Q: The target is a response regulatory domain-containing protein from the bacterial candidate phyla, and the binder is a 65-residue minibinder.

Target sequence: MDILIVDDEAVLAAMVLMMLNGRGYHASVAGDGRRAAEMIKMDPPDLVISDLAMPTMDGLQLLEWLRNHRSLDKVKFMIMTGKQNVLGPLKRHSIEADDSIAKPFTEEQLLAKVIKLIGHPAKKE

Starting binder: MEAVFDRVERLIRRYLDPRLARIALGDVRAKRRAVRRSTDPVERRALYREMRYLLRQLEVMMPGR

This is the structural model for those sequences.
């Protein structure tokens, strides 16, 4: 698994999944942070793309969980956010995401950040 | 307003493969039912706002493809 998409918005998650798989990545979806943590432990991805605002376990809680597992310290983490100033609180904590992307975003903007963080897909694309 | 839901459904049908489209349409239908059942104007406005943001995101991501 190259990429795990964590978002409780099923429509957006499906669109992002289709885009990334269509470009040659192997992507999966988790509908919440608890399910995401389970999936990450079983099959660590190269990149987690997580919505910030989610019920049960939000994107900051998932990031904090990830950073507390040393075996997972190479996993990249990108936050999808609806507000530009939400990163301010993140910088005041000792825990930082590797990147963020502001909604609404284009396919090109998403792909540019994914490539920056984990490179191009291995083959075929 | 129902027009936002209709537009989201059209984009889903146009761009997602059938399996993903079925799941996504189920979610949109559930949100439409939640708006119809709600008697709280604040709650309805929040649900419509969420759907408008989703529509905006889809339009930016899939501009006339």
């Amino acid at each position: 698994m190259d990429i795990l998409i964590v978002d409780d918005e099923a429509v957006l998650a499906a669109m992002v999944l289709m885009m990334l798989n269509g470009r040659g990545y192997h992507a999966s979806v988790a509908g919440d942070g608890r399910r995401a943590a389970e999936m990450i432990k079983m099959d660590p991805p190269d990149l987690v793309i997580s919505d910030l605002a989610m019920p049960t376990m939000d994107g900051l809680q998932l990031l904090e969980w990830l950073r507390n597992h040393r075996s997972l310290d190479k996993v990249k983490f990108m936050i999808m956010t609806g507000k530009q100033n939400v990163l301010g609180p993140l910088k005041r904590h000792s825990i930082e995401a590797d990147d963020s992307i502001a909604k609404p975003f284009t396919e090109e903007q998403l792909l540019a950040k994914v490539i920056k963080l984990i490179g191009h897909p291995a083959k075929k694309e | 307003m129902e027009a936002v839901f209709d537009r989201v459904e059209r984009l889903i049908r146009r761009y997602l493969d059938p399996r993903l489209a079925r799941i996504a349409l189920g979610d949109v239908r559930a949100k439409r039912r939640a708006v119809r059942r709600s008697t709280d104007p604040v709650e309805r406005r929040a649900l419509y706002r969420e759907m408008r943001y989703l529509l905006r995101q889809l339009e930016v991501m899939m501009p006339g493809r």

Where do they meet?

A: The target offers a largely hydrophobic helix, including V11, A14, M15 and M19, beside a loop carrying P104 and F105. Its charged E9, K83 and E107 lie around the edges. All structures and binding effects here come from computation, not from laboratory measurement.

Q: Every swap is in the binder, starting with K31Q and M61L. K31 forms a salt bridge with the target's E9, while M61 rests against its V16, M19 and F105. What happens?

A: The result is a predicted loss. Q31 only grazes E9, L61 gives up V16, and the binder's R65 loses its salt bridge to the target's E107. Weaker charge pairing may be responsible.

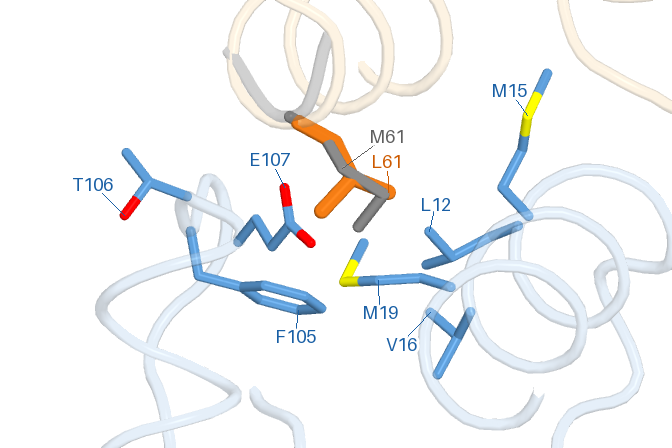
M61L is shown near the target's V16, M19 and F105, with the old side chain gray, the new one orange and target residues blue. The close-ups each come from a single predicted structure, whose polar contacts are dashed; the text goes by what most predictions agree on, which may be fewer bonds.

Q: What about M61L with L58V? L58, in helix 3, touches the target's V11 and M15.

A: The prediction is essentially unchanged, so the starting design remains the running best. The shorter V58 lets go of V11, but L61 reaches the target's T106 and the binder's M62 meets M15, perhaps compensating.

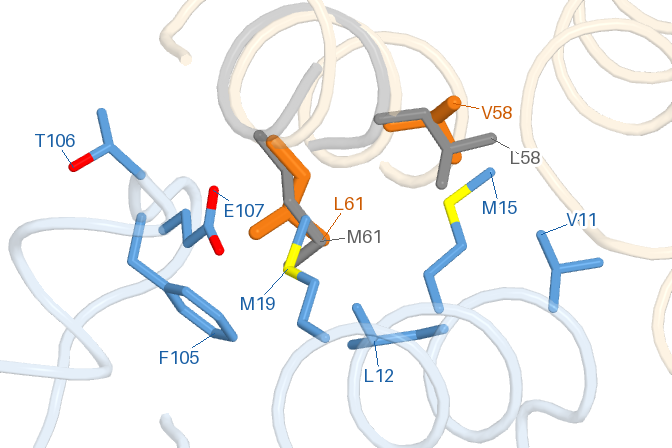
M61L and L58V are shown with the target's V11, M15, M19 and F105.

Q: And M61L with Q57L? Q57 nestles against the target's L12, P104 and F105, and hydrogen-bonds to the F105 backbone.

A: A large loss is predicted, with no reliable binding pose. Leucine's side chain cannot make that hydrogen bond, a likely cause since M61L is tolerated alongside L58V.

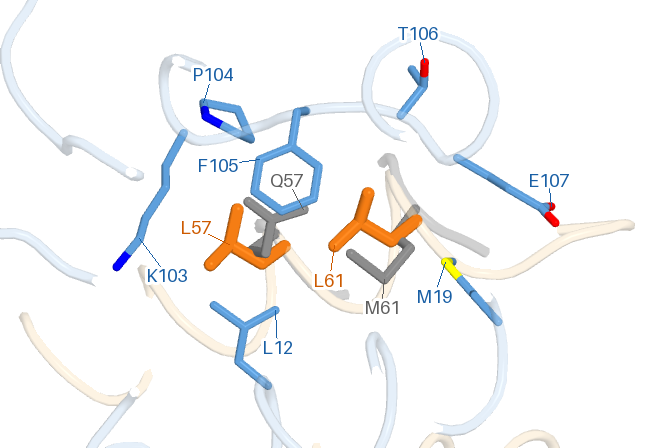
M61L and Q57L, laid onto the earlier pose, appear beside the target's L12, P104 and F105.

Q: The next mutant has V60W and R65Y. V60 lies along the target's P104, F105 and T106, and R65, in the binder's tail, pairs with the target's E107.

A: This brings a large predicted loss. W60 misses F105, and Y65 finds no lasting partner. Tryptophan may be too bulky for the loop, though the missing salt bridge could also matter.

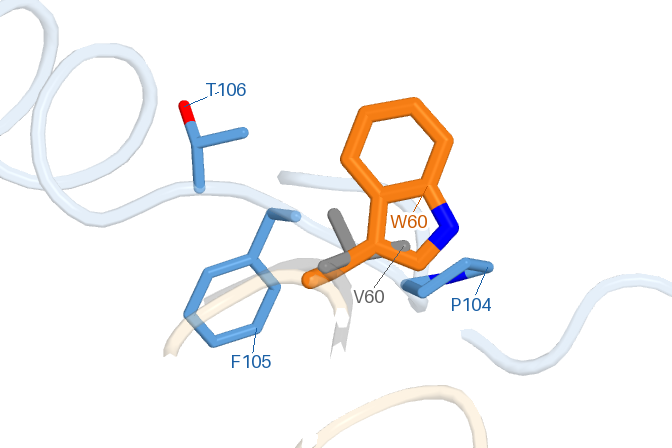
V60W is shown against the target's P104, F105 and T106.

Q: How about D27S and R56E? D27, in helix 2, touches the target's A10 and sits near its negative E9. R56 contacts the target's P104.

A: They give a predicted gain, and this mutant becomes the running best. S27 just brushes E9 and A10, while E56 keeps P104. Removing the repulsion between acids plausibly helps, but neither swap is tested alone.

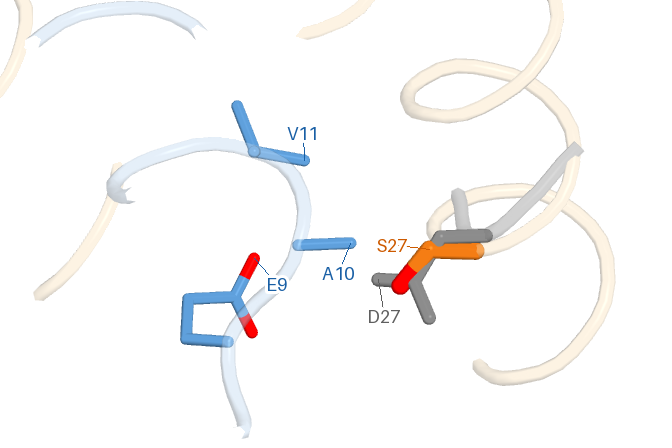
D27S is shown near the target's E9, A10 and V11.

Q: From there, what do A24F and Y53W do? A24 sits against the target's V11, and Y53 against its K83.

A: The predicted loss is large, and no dependable pose emerges. Both swaps add bulk, and a ring may not fit where alanine faces the target helix.

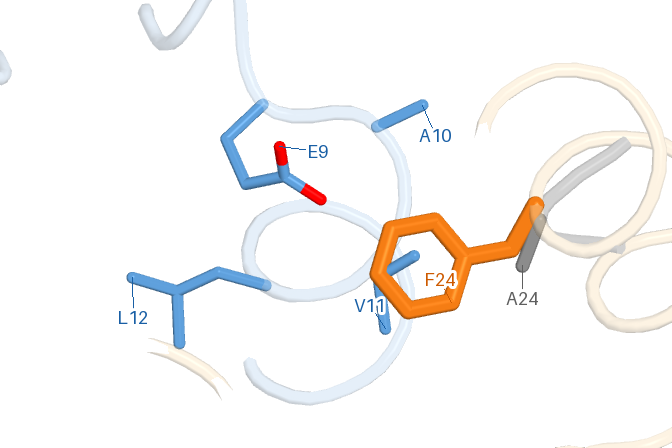
A24F, laid onto the earlier pose, appears with the target's E9, A10, V11 and L12.

Q: Now take Q57L with V60H. Both original residues contact the target's P104 and F105, with Q57 supplying the backbone hydrogen bond.

A: Together they cause a large predicted loss. L57 and H60 retain only P104, and the bond is gone. The binder seems to lose its hold on that loop.

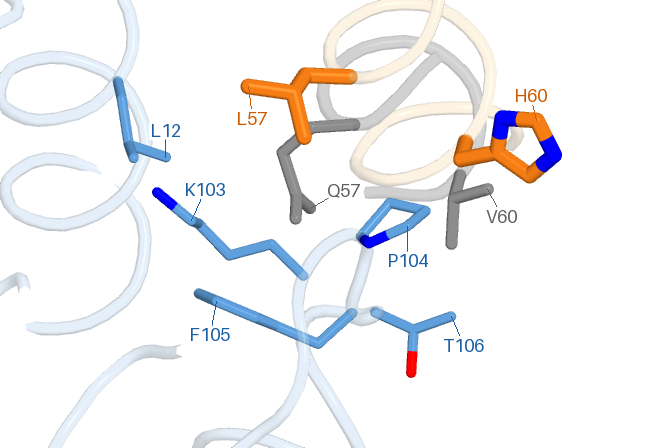
Q57L and V60H are shown beside the target's L12, P104, F105 and T106.

Q: What of L54Y and M62D, both in helix 3? L54 touches the target's E9 and V11, and M62 its M15.

A: That is a large predicted loss, without a credible pose. Tyrosine could crowd V11, and aspartate puts a charge against a greasy surface; either might suffice.

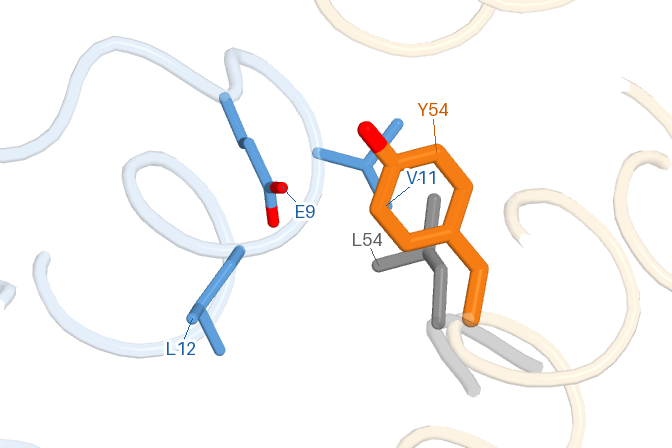
L54Y is shown with the target's E9, V11 and L12.

Q: Next are I12M and I23F. The binder's I12, in helix 1, contacts the target's V11, while I23 has no regular partner on the target.

A: A large predicted loss follows. Yet M12 keeps V11 and F23 gains the target's A10, so the contacts do not explain it.

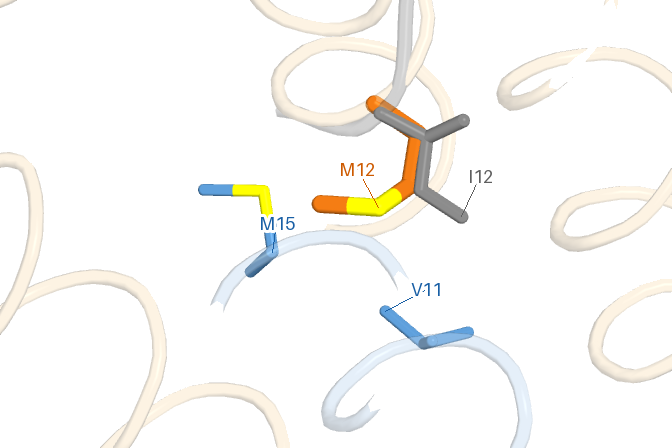
I12M is shown near the target's V11 and M15.

Q: And L16Y with R65S? The binder's L16, in a loop, covers the target's A14, M15 and M18. R65 has no stable contact in the running best.

A: Neither a gain nor a loss is predicted, and the swaps are not kept. Y16 preserves those contacts and hydrogen-bonds to the target's V11 backbone, while S65 stays free. The binder's Y15 leaves M15, possibly offsetting the new bond.

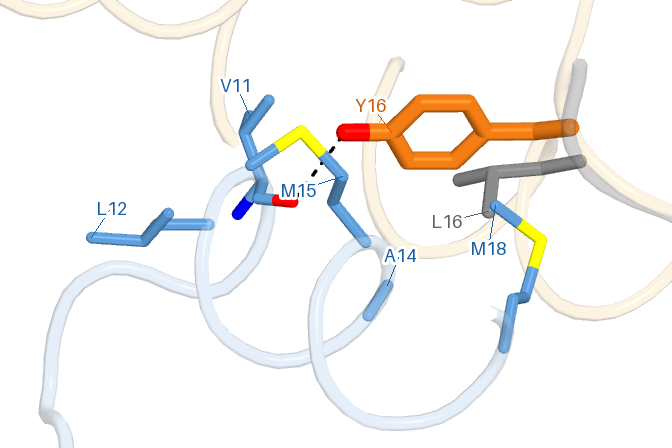
L16Y is shown with the target's V11, A14, M15 and M18.

Q: Suppose L16M comes with L54N, changing the leucines over the target's A14, M15 and M18 and beside its E9 and V11?

A: Then a large loss is predicted. M16 holds the same partners, but N54 drops E9, and the binder's Q57 loses packing against the target's F105. A polar asparagine beside hydrophobic V11 is the likelier problem.

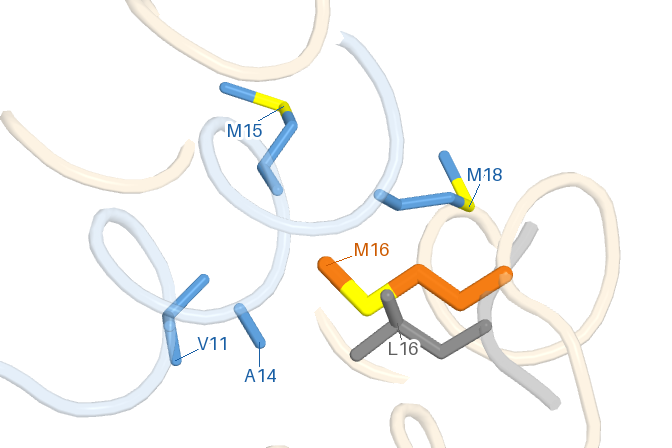
L16M is shown with the target's V11, A14, M15 and M18.

Q: What about M61L with P63A? M61 now touches the target's M19 and F105, and P63, in helix 3, makes no consistent contact.

A: This pair delivers a large predicted gain and becomes the running best. L61 keeps the same partners and A63 adds none, so contacts offer no explanation. Replacing proline may steady the helix, and leucine is less flexible than methionine, but their contributions cannot be separated.

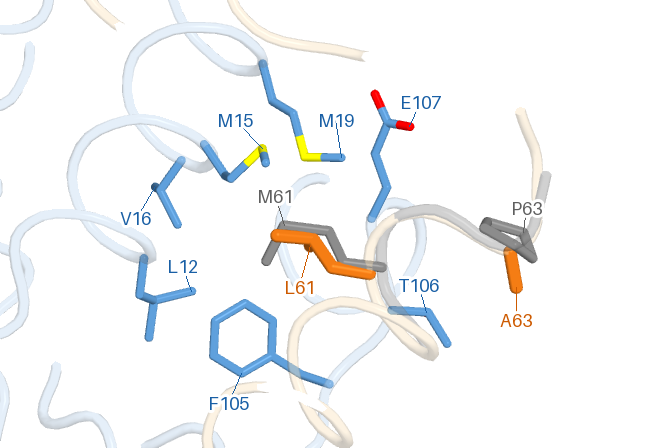
M61L and P63A are shown with target residues including M15, M19 and F105.

Q: On that design, consider L11A and E56A. The binder's L11 skims the target's M15. E56 touches the target's P104 and now forms a salt bridge with its K83.

A: The outcome is a large predicted loss. A11 has no persistent contact, and A56 loses the bridge and hardly reaches P104. The charge pair probably matters, though L11 may also support the binder's fold.

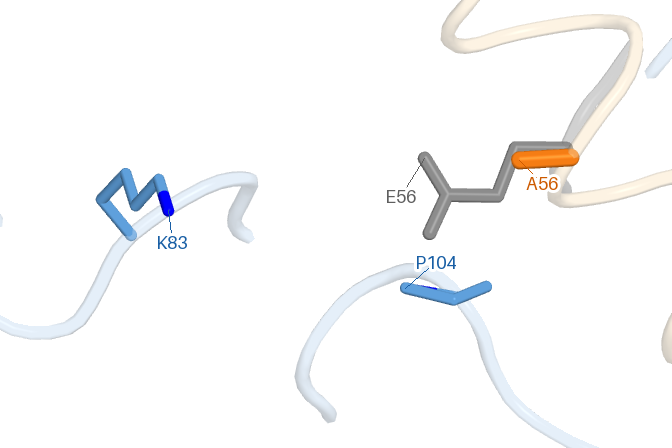
E56A is shown with the target's K83 and P104.

Q: How do I12V and L58F fare? Both original residues touch the target's V11, and L58 also meets its M15.

A: They produce a predicted loss. V12 scarcely reaches V11, F58 keeps both partners, and the binder's Y15 leaves M15. Shortening position 12 may loosen the packing, or the ring may disturb it.

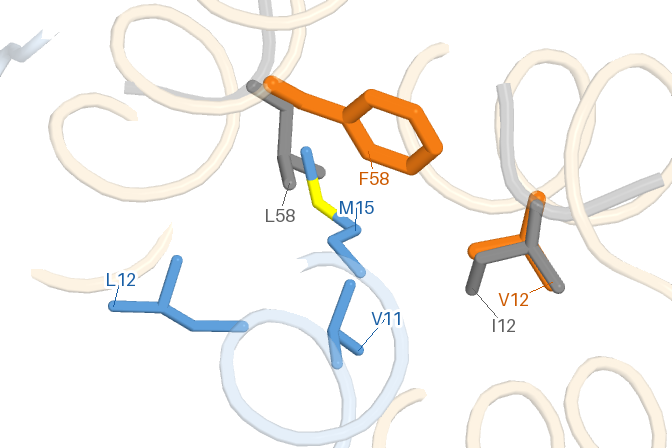
L58F and I12V are shown around the target's V11, L12 and M15.

Q: And L58V with M62L? L58 spans the target's V11 and M15, while M62 now rests on its M19.

A: The prediction holds about level, and the running best stays. V58 makes only faint contact, but the binder's L61 and L62 both reach M15, perhaps making up the difference.

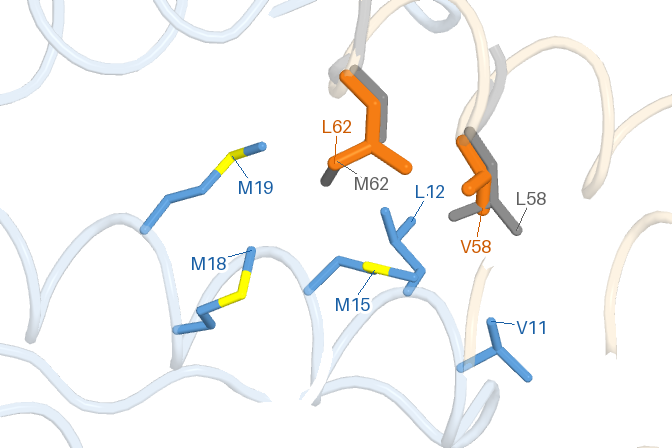
M62L and L58V are shown with the target's V11, M15 and M19.

Q: What happens with I12S and Y15E? These helix 1 residues contact the target's V11 and M15, respectively.

A: There is a large predicted loss. Neither new residue holds onto the target, and the binder's L20 takes over the patch its L16 had covered. Polar side chains seem poorly suited to this hydrophobic face.

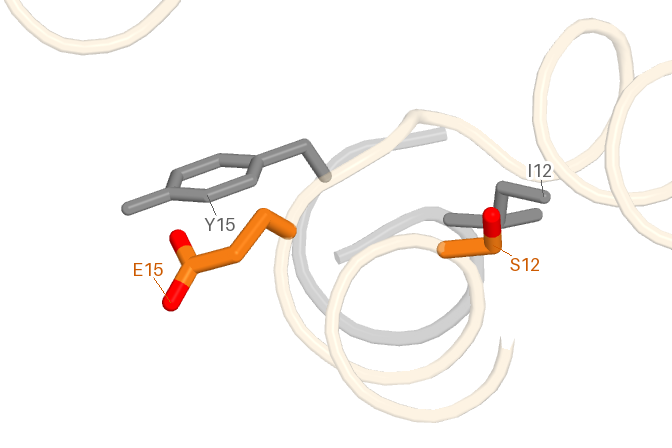
Y15E and I12S are shown with the old binder laid onto the new pose and no target residue near enough to draw.

Q: Take Q57V and L61I. Q57 bonds to the target's F105 backbone, and L61 lies against its M19 and F105.

A: The predicted loss is large. V57 retains just P104 and I61 just M19, so both abandon F105. The hydrogen bond is lost, and side chains that branch near the backbone also tend to suit helices less well.

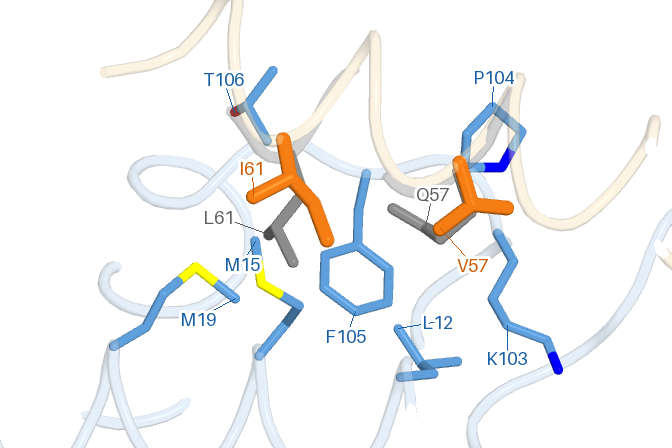
L61I and Q57V are shown with the target's L12, M19, P104 and F105.

Q: What about L16W and M62W? The binder's L16 covers the target's A14, M15 and M18, and M62 touches its M19.

A: These lead to a large predicted loss. W16 adds the target's V11, W62 shifts to M15 and M18, and the binder's Y15, L20 and L54 each shed a partner. Two tryptophans may simply crowd the interface.

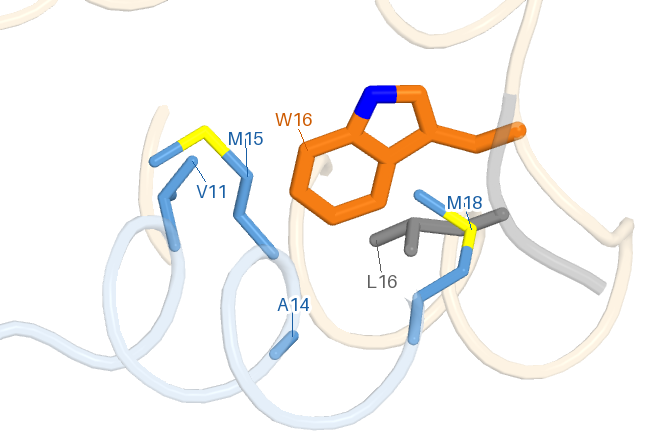
L16W is shown with the target's V11, A14, M15 and M18.

Q: And Q57I with L61I, where both original residues touch the target's F105?

A: A large loss is predicted, with no trustworthy pose. Isoleucine also lacks glutamine's hydrogen-bonding amide, the probable weakness, although L61I may contribute.

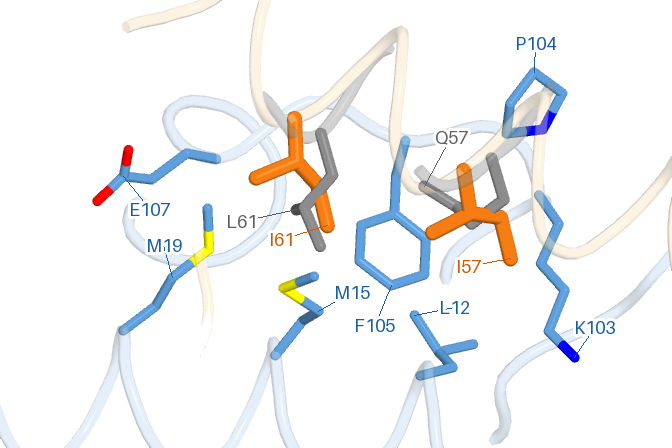
L61I and Q57I, laid onto the earlier pose, appear with the target's L12, M19, P104 and F105.

Q: Which design is best overall?

A: The one carrying D27S, R56E, M61L and P63A, a large predicted gain over the start, with a confidently modelled interface.

Its sequence: MEAVFDRVERLIRRYLDPRLARIALGSVRAKRRAVRRSTDPVERRALYREMRYLLEQLEVLMAGR

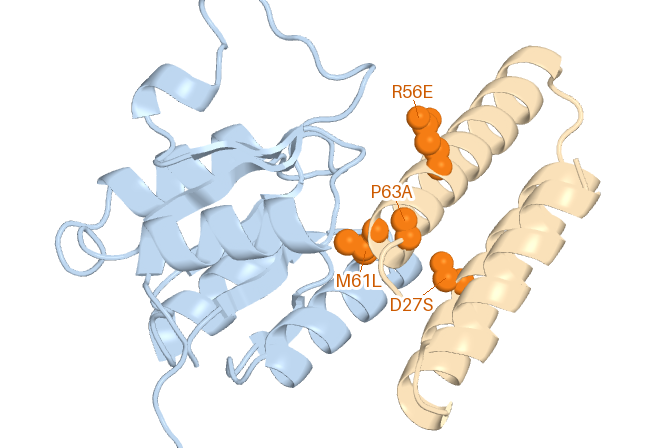
The whole final complex shows the target in pale blue, the binder in pale orange and the changed side chains as orange spheres.

Q: So what does this target want from a binder?

A: The predictions favor a close-fitting hydrophobic face over the target's V11, A14, M15, M18 and M19, supplied by the binder's I12, Y15, L16, A24, L54, L58 and L61. Tyrosine at 16 and valine at 58 appear tolerable. For the target's P104 and F105, they favor a compact V60 and the backbone hydrogen bond from Q57; every mutant replacing that glutamine is a large predicted loss.

At the edges, they favor the binder's K31 opposite the target's E9, E56 opposite K83 and a neutral residue at 27, along with alanine over proline at 63. R65 can pair with the target's E107 but seems optional. They disfavor polar residues in the hydrophobic face and large rings at binder positions 24, 54, 60 and 62. Because the swaps come in pairs, each single-position preference remains an inference.